# Editing a nanobody against a FeoA-like domain

The starting design was a 124-residue nanobody set against a helix and a strand of its target, a ferrous iron transporter FeoA-like domain-containing protein from unclassified Luteitalea. Every structure and outcome described here was computed, and none was measured.

Target sequence: MAKHAVSPAPSGVAQPAGSPIPLSSLRDGAIARFKATAELDPASCDLLRALGLTRECQLTLCKAGEPCIVQVRSTRIGLSQAVANGIMVVPESHEG

Starting nanobody: QVQLVESGGGLVQPGGSLRLSCAASGFTLSDYHMGWFRQDPGKEREFVAALSRGGGLTAYADSVKGRFTISRDNAKNTLYLQMNNPKPEDTAVYYCARFGLSGGSYGLRQYGYWGQGTQVTVSS

Predicted complex (target, then binder):
Amino acid sequence: MAKHAVSPAPSGVAQPAGSPIPLSSLRDGAIARFKATAELDPASCDLLRALGLTRECQLTLCKAGEPCIVQVRSTRIGLSQAVANGIMVVPESHEG
Amino acid sequence: QVQLVESGGGLVQPGGSLRLSCAASGFTLSDYHMGWFRQDPGKEREFVAALSRGGGLTAYADSVKGRFTISRDNAKNTLYLQMNNPKPEDTAVYYCARFGLSGGSYGLRQYGYWGQGTQVTVSS
């Protein structure tokens, strides 16, 4: 009896679900979901929420760097790296 | 006593430019998050732009991205909205607002202080 064995090519490892990383770690074009703010003042947190950055909100990293440019619904937000470091997101899987 | 006074509105041609000013008194403008909103008669106020107190966050509605720029001059305690390449849909009364974003995206009524507004009319 013949076995048909297929050796899979090495593949990237999917990011674990529920493992938040700083928004500042995303690359151009990355899609992620907002989880929480960390070490940001309450007024900044309220401003981000009013701009649409609410729990489980999807965002797109438009341009990494300083400033970091993100899109949230109909709003484009420019963030310093300091602010972006304080925004925790979960990257969406890019399974191919 | 907190006061916000908008100025610089008027008639502008499409493709032109206009700079709105918001003179703040009774508080130091750089200590607060600030924003611009606009409103057509009979409609709800619409977010235009915001600037965080620390300067680390700017935000723009998609409808004005790339055309409008929010800025401030701390020495004059004044907030600005530079309106480049205005379009007829930008016609509205523009309002300056200080901190009032508590309560999330539905919390416009919780903004603490608003100016009187300045009319911008973009002719066709």
């Amino acid at each position: 009896m013949a076995k048909h064995a297929v050796s899979p090519a090495p593949s990237g490892v999917a990011q674990p679900a529920g493992s938040p990383i700083p928004l500042s770690s995303l690359r151009d074009g990355a899609i992620a979901r907002f989880k929480a703010t960390a070490e940001l003042d309450p007024a900044s947190c309220d401003l981000l929420r009013a701009l649409g950055l609410t729990r489980e909100c999807q965002l797109t990293l438009c341009k990494a760097g300083e400033p970091c440019i993100v899109q949230v619904r109909s709003t484009r937000i420019g963030l310093s790296q300091a602010v972006a470091n304080g925004i925790m997101v979960v990257p969406e899987s890019h399974e191919g | 006593q907190v006061q916000l006074v908008e100025s610089g509105g008027g008639l502008v041609q499409p493709g032109g430019s206009l700079r709105l000013s918001c003179a703040a008194s009774g508080f130091t403008l750089s200590d607060y998050h600030m924003g611009w909103f606009r409103q057509d008669p009979g409609k709800e106020r619409e977010f235009v732009a915001a600037l965080s107190r620390g300067g680390g966050l700017t935000a723009y509605a998609d409808s004005v991205k790339g055309r409008f720029t929010i800025s401030r001059d701390n020495a004059k305690n004044t907030l600005y909205l530079q309106m480049n390449n205005p379009k007829p849909e930008d016609t509205a009364v523009y309002y300056c607002a200080r901190f009032g974003l508590s309560g999330g995206s539905y919390g416009l009524r919780q903004y603490g202080y608003w100016g009187q507004g300045t009319q911008v009319t973009v002719s066709s």

Residues are numbered sequentially along each chain, without an antibody numbering scheme. The binder's CDR2 loop and adjoining framework ran beside the target's strand, with backbone hydrogen bonds from Gly56, Thr58, Tyr60 and Asp62 to the target's Ser80, Gly78, Arg76 and Ser74, respectively. The binder's Leu57 and Ala59 lay against hydrophobic residues of both helix and strand, while its CDR1 and CDR3 loops met the helix.

## Round 1: leucine 57 to proline

Predicted affinity fell sharply. Leu57 had rested on the target's Leu48, Ile77 and Leu79, and the variant had no reliable binding pose. Proline has less reach and constrains the backbone, which may have disturbed the neighboring hydrogen bonds.

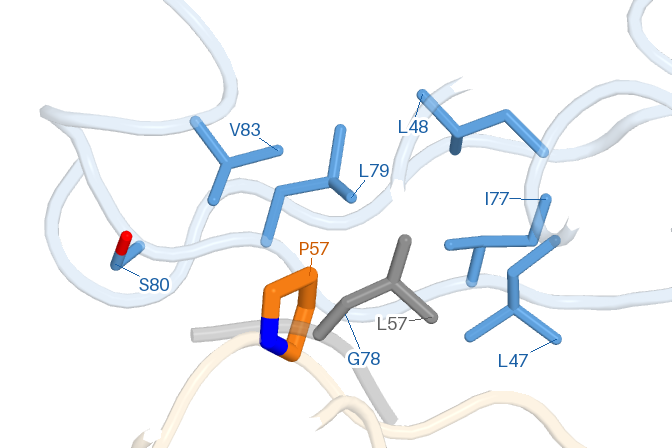
Leucine 57 to proline, overlaid on the earlier pose near target Leu48, Ile77 and Leu79, with the old side chain gray, the new one orange and target residues blue. The close-ups each come from a single predicted structure, whose polar contacts are dashed; only those that persist from model to model count as bonds in the text.

## Round 2: alanine 50 to phenylalanine

The calculation strongly disfavored this edit. In CDR2, Ala50 had only grazed the target's Leu47 and Leu51, and with phenylalanine the binder could not be placed confidently. Light contact evidently did not imply room for a ring.

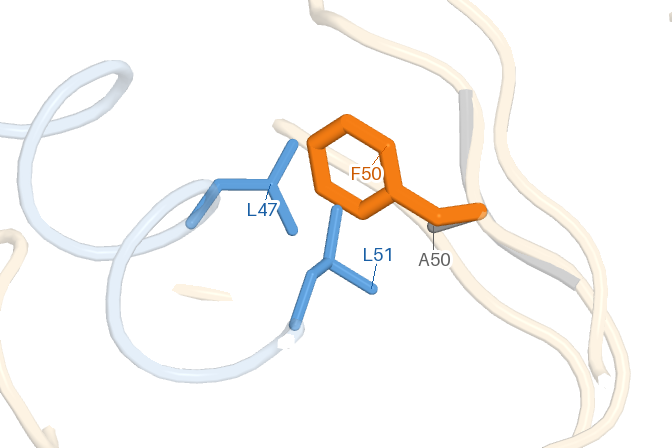
Alanine 50 to phenylalanine, overlaid on the earlier pose near target Leu47 and Leu51.

## Round 3: alanine 59 to serine

This variant ranked far worse. The methyl group of Ala59 had nestled against the target's Leu51 and Ile77, whereas serine gave no dependable pose. Burying a hydroxyl among hydrocarbon side chains was probably costly.

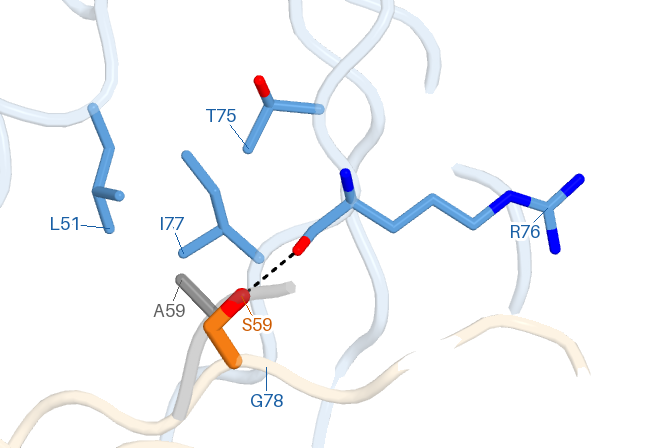
Alanine 59 to serine, with target Leu51, Arg76 and Ile77.

## Round 4: threonine 58 to valine

Predicted affinity rose greatly, and the variant became the running best. Val58 kept the backbone hydrogen bond to the target's Gly78 and also pressed against that residue. Exchanging a hydroxyl for a methyl preserves the branched shape that suits a strand, and may have given a closer fit over the glycine.

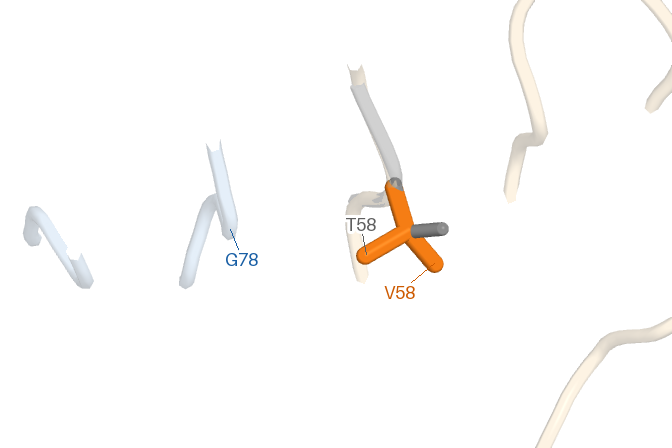
Threonine 58 to valine, with target Gly78.

## Round 5: glycine 56 to glutamine and phenylalanine 99 to tyrosine

The pair ranked much lower than the running best. Gln56 retained the backbone bond to the target's Ser80, added another hydrogen bond to it, and leaned on Ser80 and Val83. In CDR3, position 99 shifted from the target's Leu47 to Asp46. Lost hydrophobic contact might have outweighed the additions, but neither edit was tested alone.

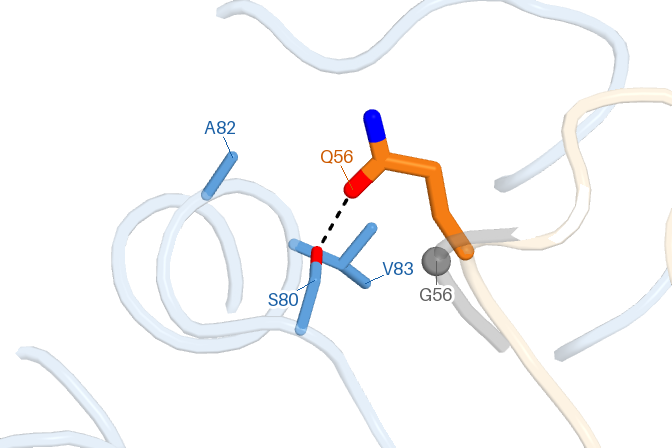
Glycine 56 to glutamine, with target Ser80, Ala82 and Val83.

## Round 6: leucine 57 to isoleucine

This edit was predicted to strengthen binding substantially and joined Val58 in the running best. Leucine had been touching the target's Leu47, Leu48, Ile77 and Leu79. Isoleucine gave up Ile77, kept the others and reached Ser44 and Val83, although the binder's Val58 lost its packing on the target's Gly78. Branching nearer the backbone apparently fitted the surface between helix and strand better.

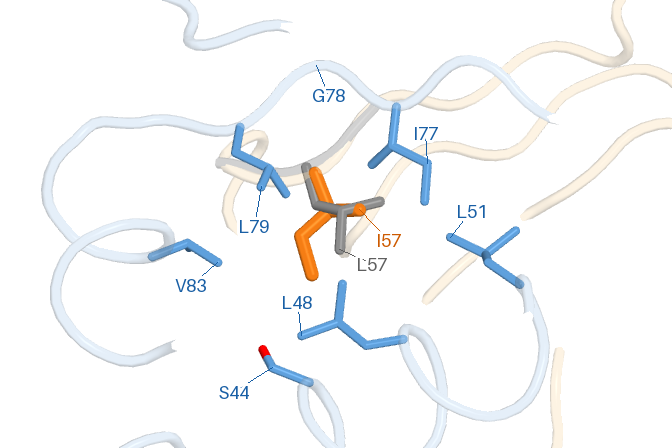
Leucine 57 to isoleucine, with target Ser44, Leu48, Ile77, Leu79 and Val83.

## Round 7: tyrosine 106 to arginine and leucine 108 to phenylalanine

The variant ranked higher, and both CDR3 edits were carried forward. Leu108 had made no lasting contact, but Phe108 covered the target's Ala50 and Leu51, a natural surface for a hydrophobic ring. Tyr106 had only brushed the target's Arg49, while Arg106 lay against it despite their like charges. This round alone could not divide the credit.

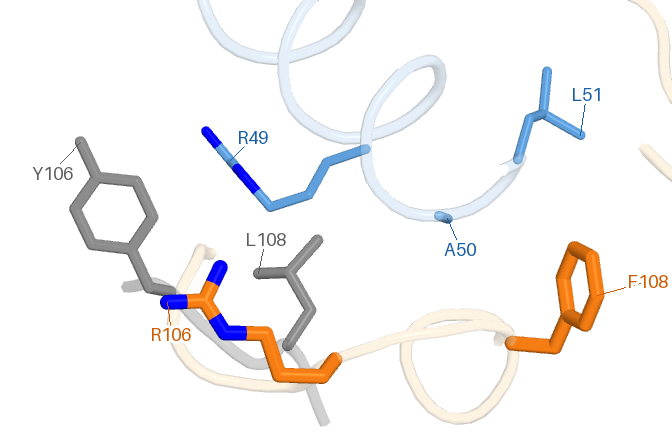
Tyrosine 106 to arginine and leucine 108 to phenylalanine, with the old binder overlaid on the new pose near target Arg49, Ala50 and Leu51.

## Round 8: phenylalanine 99 to glutamate

Predicted affinity fell. Phe99 had by then spread across the target's Asp46, Leu47 and Ala50, whereas Glu99 merely skimmed Ala43. The edit probably sacrificed hydrophobic cover, and its negative charge may have been unwelcome near the target's Asp46.

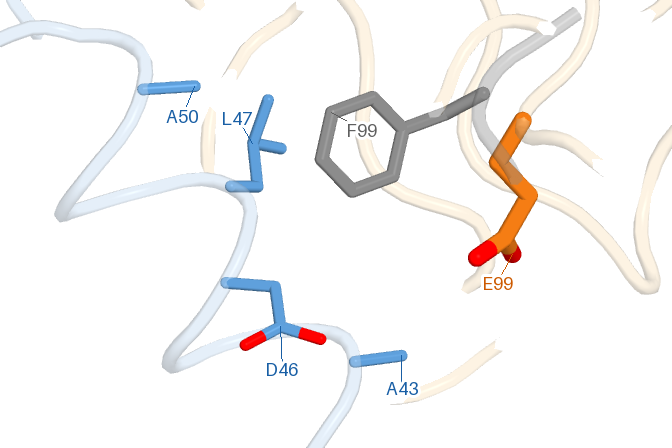
Phenylalanine 99 to glutamate, with target Ala43, Asp46, Leu47 and Ala50.

## Round 9: isoleucine 57 to tryptophan

Tryptophan was heavily disfavored by the calculation. No convincing pose replaced the fit of Ile57 among the target's Ser44, Leu47, Leu48, Leu79 and Val83. Although hydrophobic, the rigid double ring was probably too large.

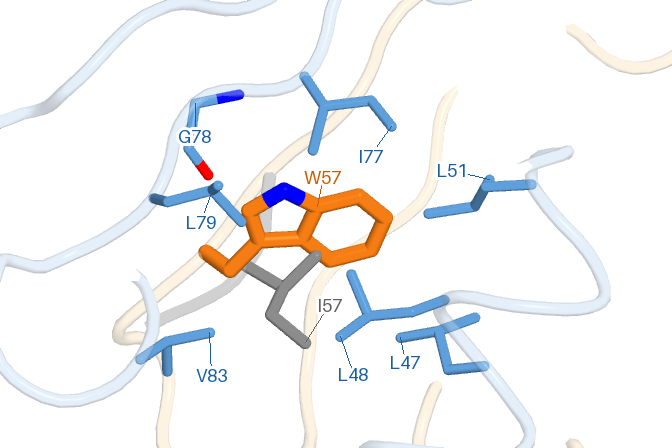
Isoleucine 57 to tryptophan, overlaid on the earlier pose near target Leu47, Leu48, Leu79 and Val83.

## Round 10: histidine 33 to methionine

This CDR1 edit was predicted to weaken binding greatly. Met33 still lay against the target's Ala43 and Leu47, but the hydrogen bonds from histidine to the backbone of target Ala43 and Ser44 were gone. Those polar contacts seem to have anchored the helix in a way that packing could not.

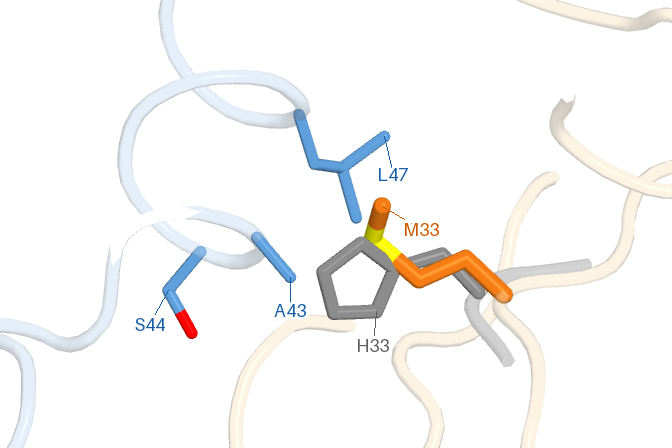
Histidine 33 to methionine, with target Ala43, Ser44 and Leu47.

## Round 11: arginine 106 to tyrosine

The ranking hardly moved, so Arg106 stayed. Tyrosine also rested on the target's Arg49, without the like-charge pairing. Since undoing this edit cost essentially nothing, Phe108 was the likely source of the gain in round 7.

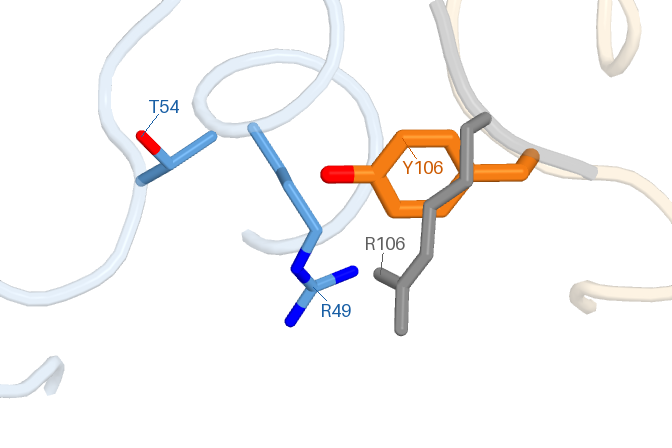
Arginine 106 to tyrosine, with target Arg49 and Thr54.

## Round 12: glycine 56 to alanine and valine 58 to threonine

Predicted affinity held about level, and neither edit was kept. The backbone bonds to the target's Ser80 and Gly78 both survived. Valine's earlier advantage may have faded when its packing was lost in round 6, or Ala56 may have offset the reversal.

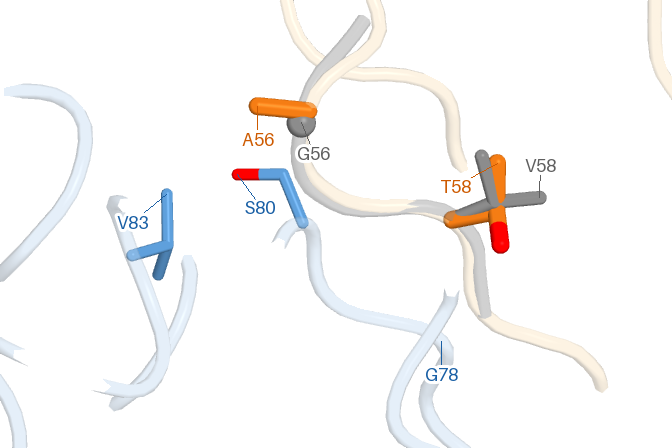
Glycine 56 to alanine and valine 58 to threonine, with target Gly78, Ser80 and Val83.

## Round 13: arginine 53 to lysine

Lysine ranked about the same and was not adopted. In CDR2, Arg53 had formed a salt bridge with the target's Asp41, while Lys53 made only glancing contact with Asp41 and Ala43. The bridge apparently contributed little, though the positive charge remained in both designs.

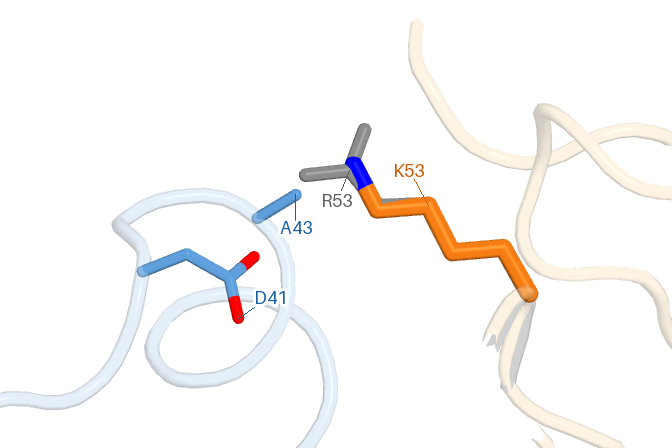
Arginine 53 to lysine, with target Asp41 and Ala43.

## Round 14: serine 52 to proline and alanine 59 to valine

Together these edits ranked far lower. Ser52 had lightly touched the target's Leu47, and Ala59 had sat against its Leu51 and Ile77, but the variant's placement was uncertain. Proline could have distorted CDR2, or valine could have crowded the interface; their effects were not separated.

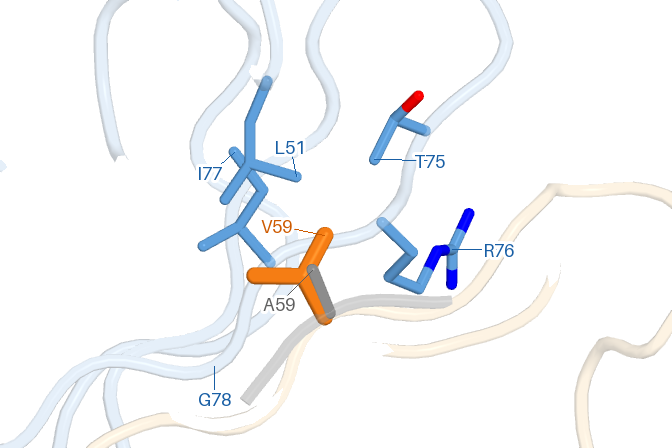
Alanine 59 to valine, overlaid on the earlier pose near target Leu51, Arg76 and Ile77.

## Round 15: isoleucine 57 to glutamine

Predicted affinity fell steeply, and no trustworthy pose emerged. The polar amide was presumably a poor match for the target's Leu47, Leu48, Leu79 and Val83, which isoleucine had covered. Taken with proline and tryptophan, this suggested that both shape and hydrophobicity mattered here.

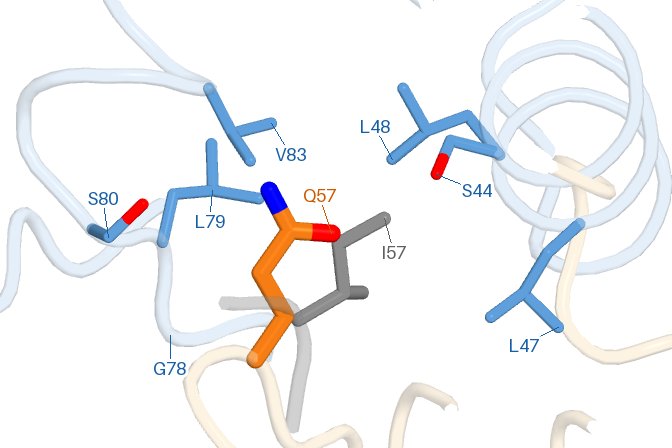
Isoleucine 57 to glutamine, overlaid on the earlier pose near target Leu47, Leu48, Leu79 and Val83.

## Round 16: glycine 56 to asparagine

The calculation had no clear preference, so glycine remained. Asn56 preserved the backbone bond to the target's Ser80 and touched Val83, while the binder's Val58 regained its packing on the target's Gly78. Why these added contacts brought no benefit was unclear.

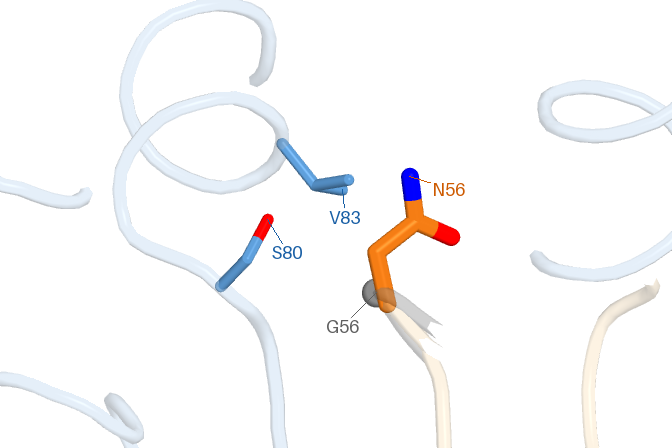
Glycine 56 to asparagine, with target Ser80 and Val83.

## Round 17: alanine 59 to phenylalanine

The variant ranked much worse and lacked a credible pose. The space that Ala59 occupied beside the target's Leu51 and Ile77 was probably too tight for a ring. Given the serine result, the site appeared to need a group both small and nonpolar.

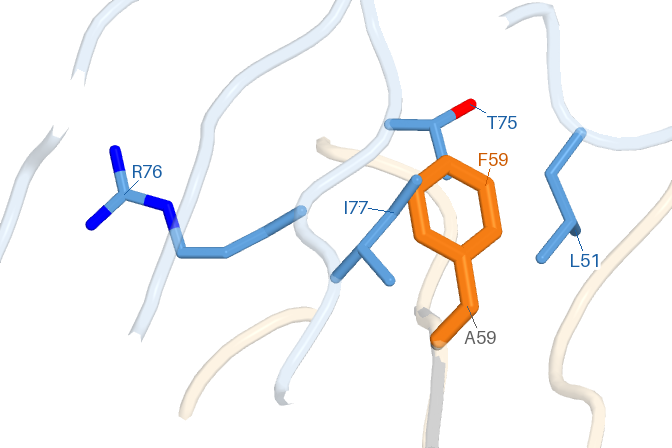
Alanine 59 to phenylalanine, overlaid on the earlier pose near target Leu51, Arg76 and Ile77.

## Round 18: serine 102 to alanine

Predicted affinity was essentially unchanged, and serine was retained. In CDR3, Ser102 had begun with a hydrogen bond to the target's Asp46 but scarcely reached it in the running best. Ala102 made no persistent contact, so little seemed to have been lost.

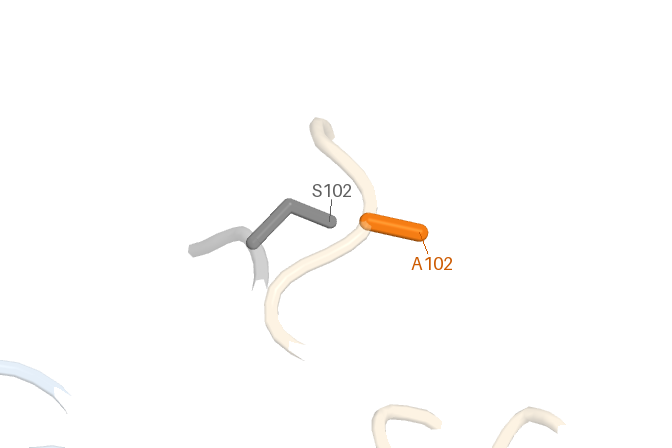
Serine 102 to alanine, with no target residue close enough to be drawn.

## The resulting design

The best design was the one from round 7, carrying Ile57, Val58, Arg106 and Phe108. It ranked far above the starting nanobody and had a confidently predicted interface.

Final nanobody: QVQLVESGGGLVQPGGSLRLSCAASGFTLSDYHMGWFRQDPGKEREFVAALSRGGGIVAYADSVKGRFTISRDNAKNTLYLQMNNPKPEDTAVYYCARFGLSGGSRGFRQYGYWGQGTQVTVSS

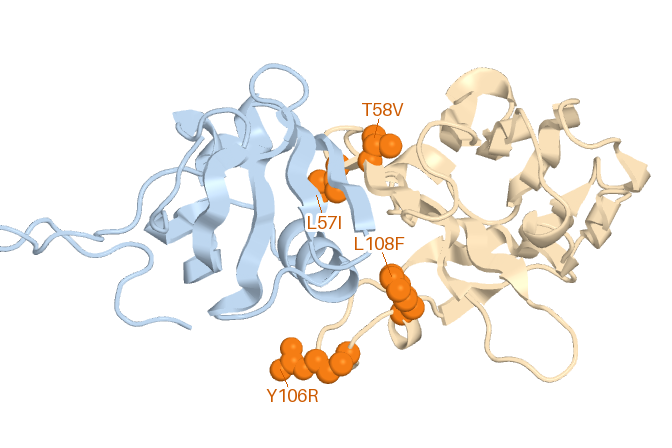
The final complex, with the target pale blue, the binder pale orange and side chains that differ from the start as orange spheres.

## What the target wants from a binder

The predictions favored a binder that paired its backbone with the target's strand and fitted closely against the hydrophobic surface beside it. Binder position 57 did best with isoleucine, against the target's Leu47, Leu48, Leu79 and Val83, and position 59 with alanine, against the target's Leu51 and Ile77. Valine was favored at binder position 58, though its advantage may have depended on its neighbors.

Along the target's helix, the calculation favored the binder's His33 for its hydrogen bonds, Phe99 for hydrophobic cover and, by inference, Phe108 over the target's Ala50 and Leu51. Binder positions 53, 56, 102 and 106 each tolerated at least one alternative.

The predictions argued against large rings at binder positions 50, 57 and 59, polar side chains at 57 and 59, proline at 57, glutamate at 99, and giving up the hydrogen bonds of His33.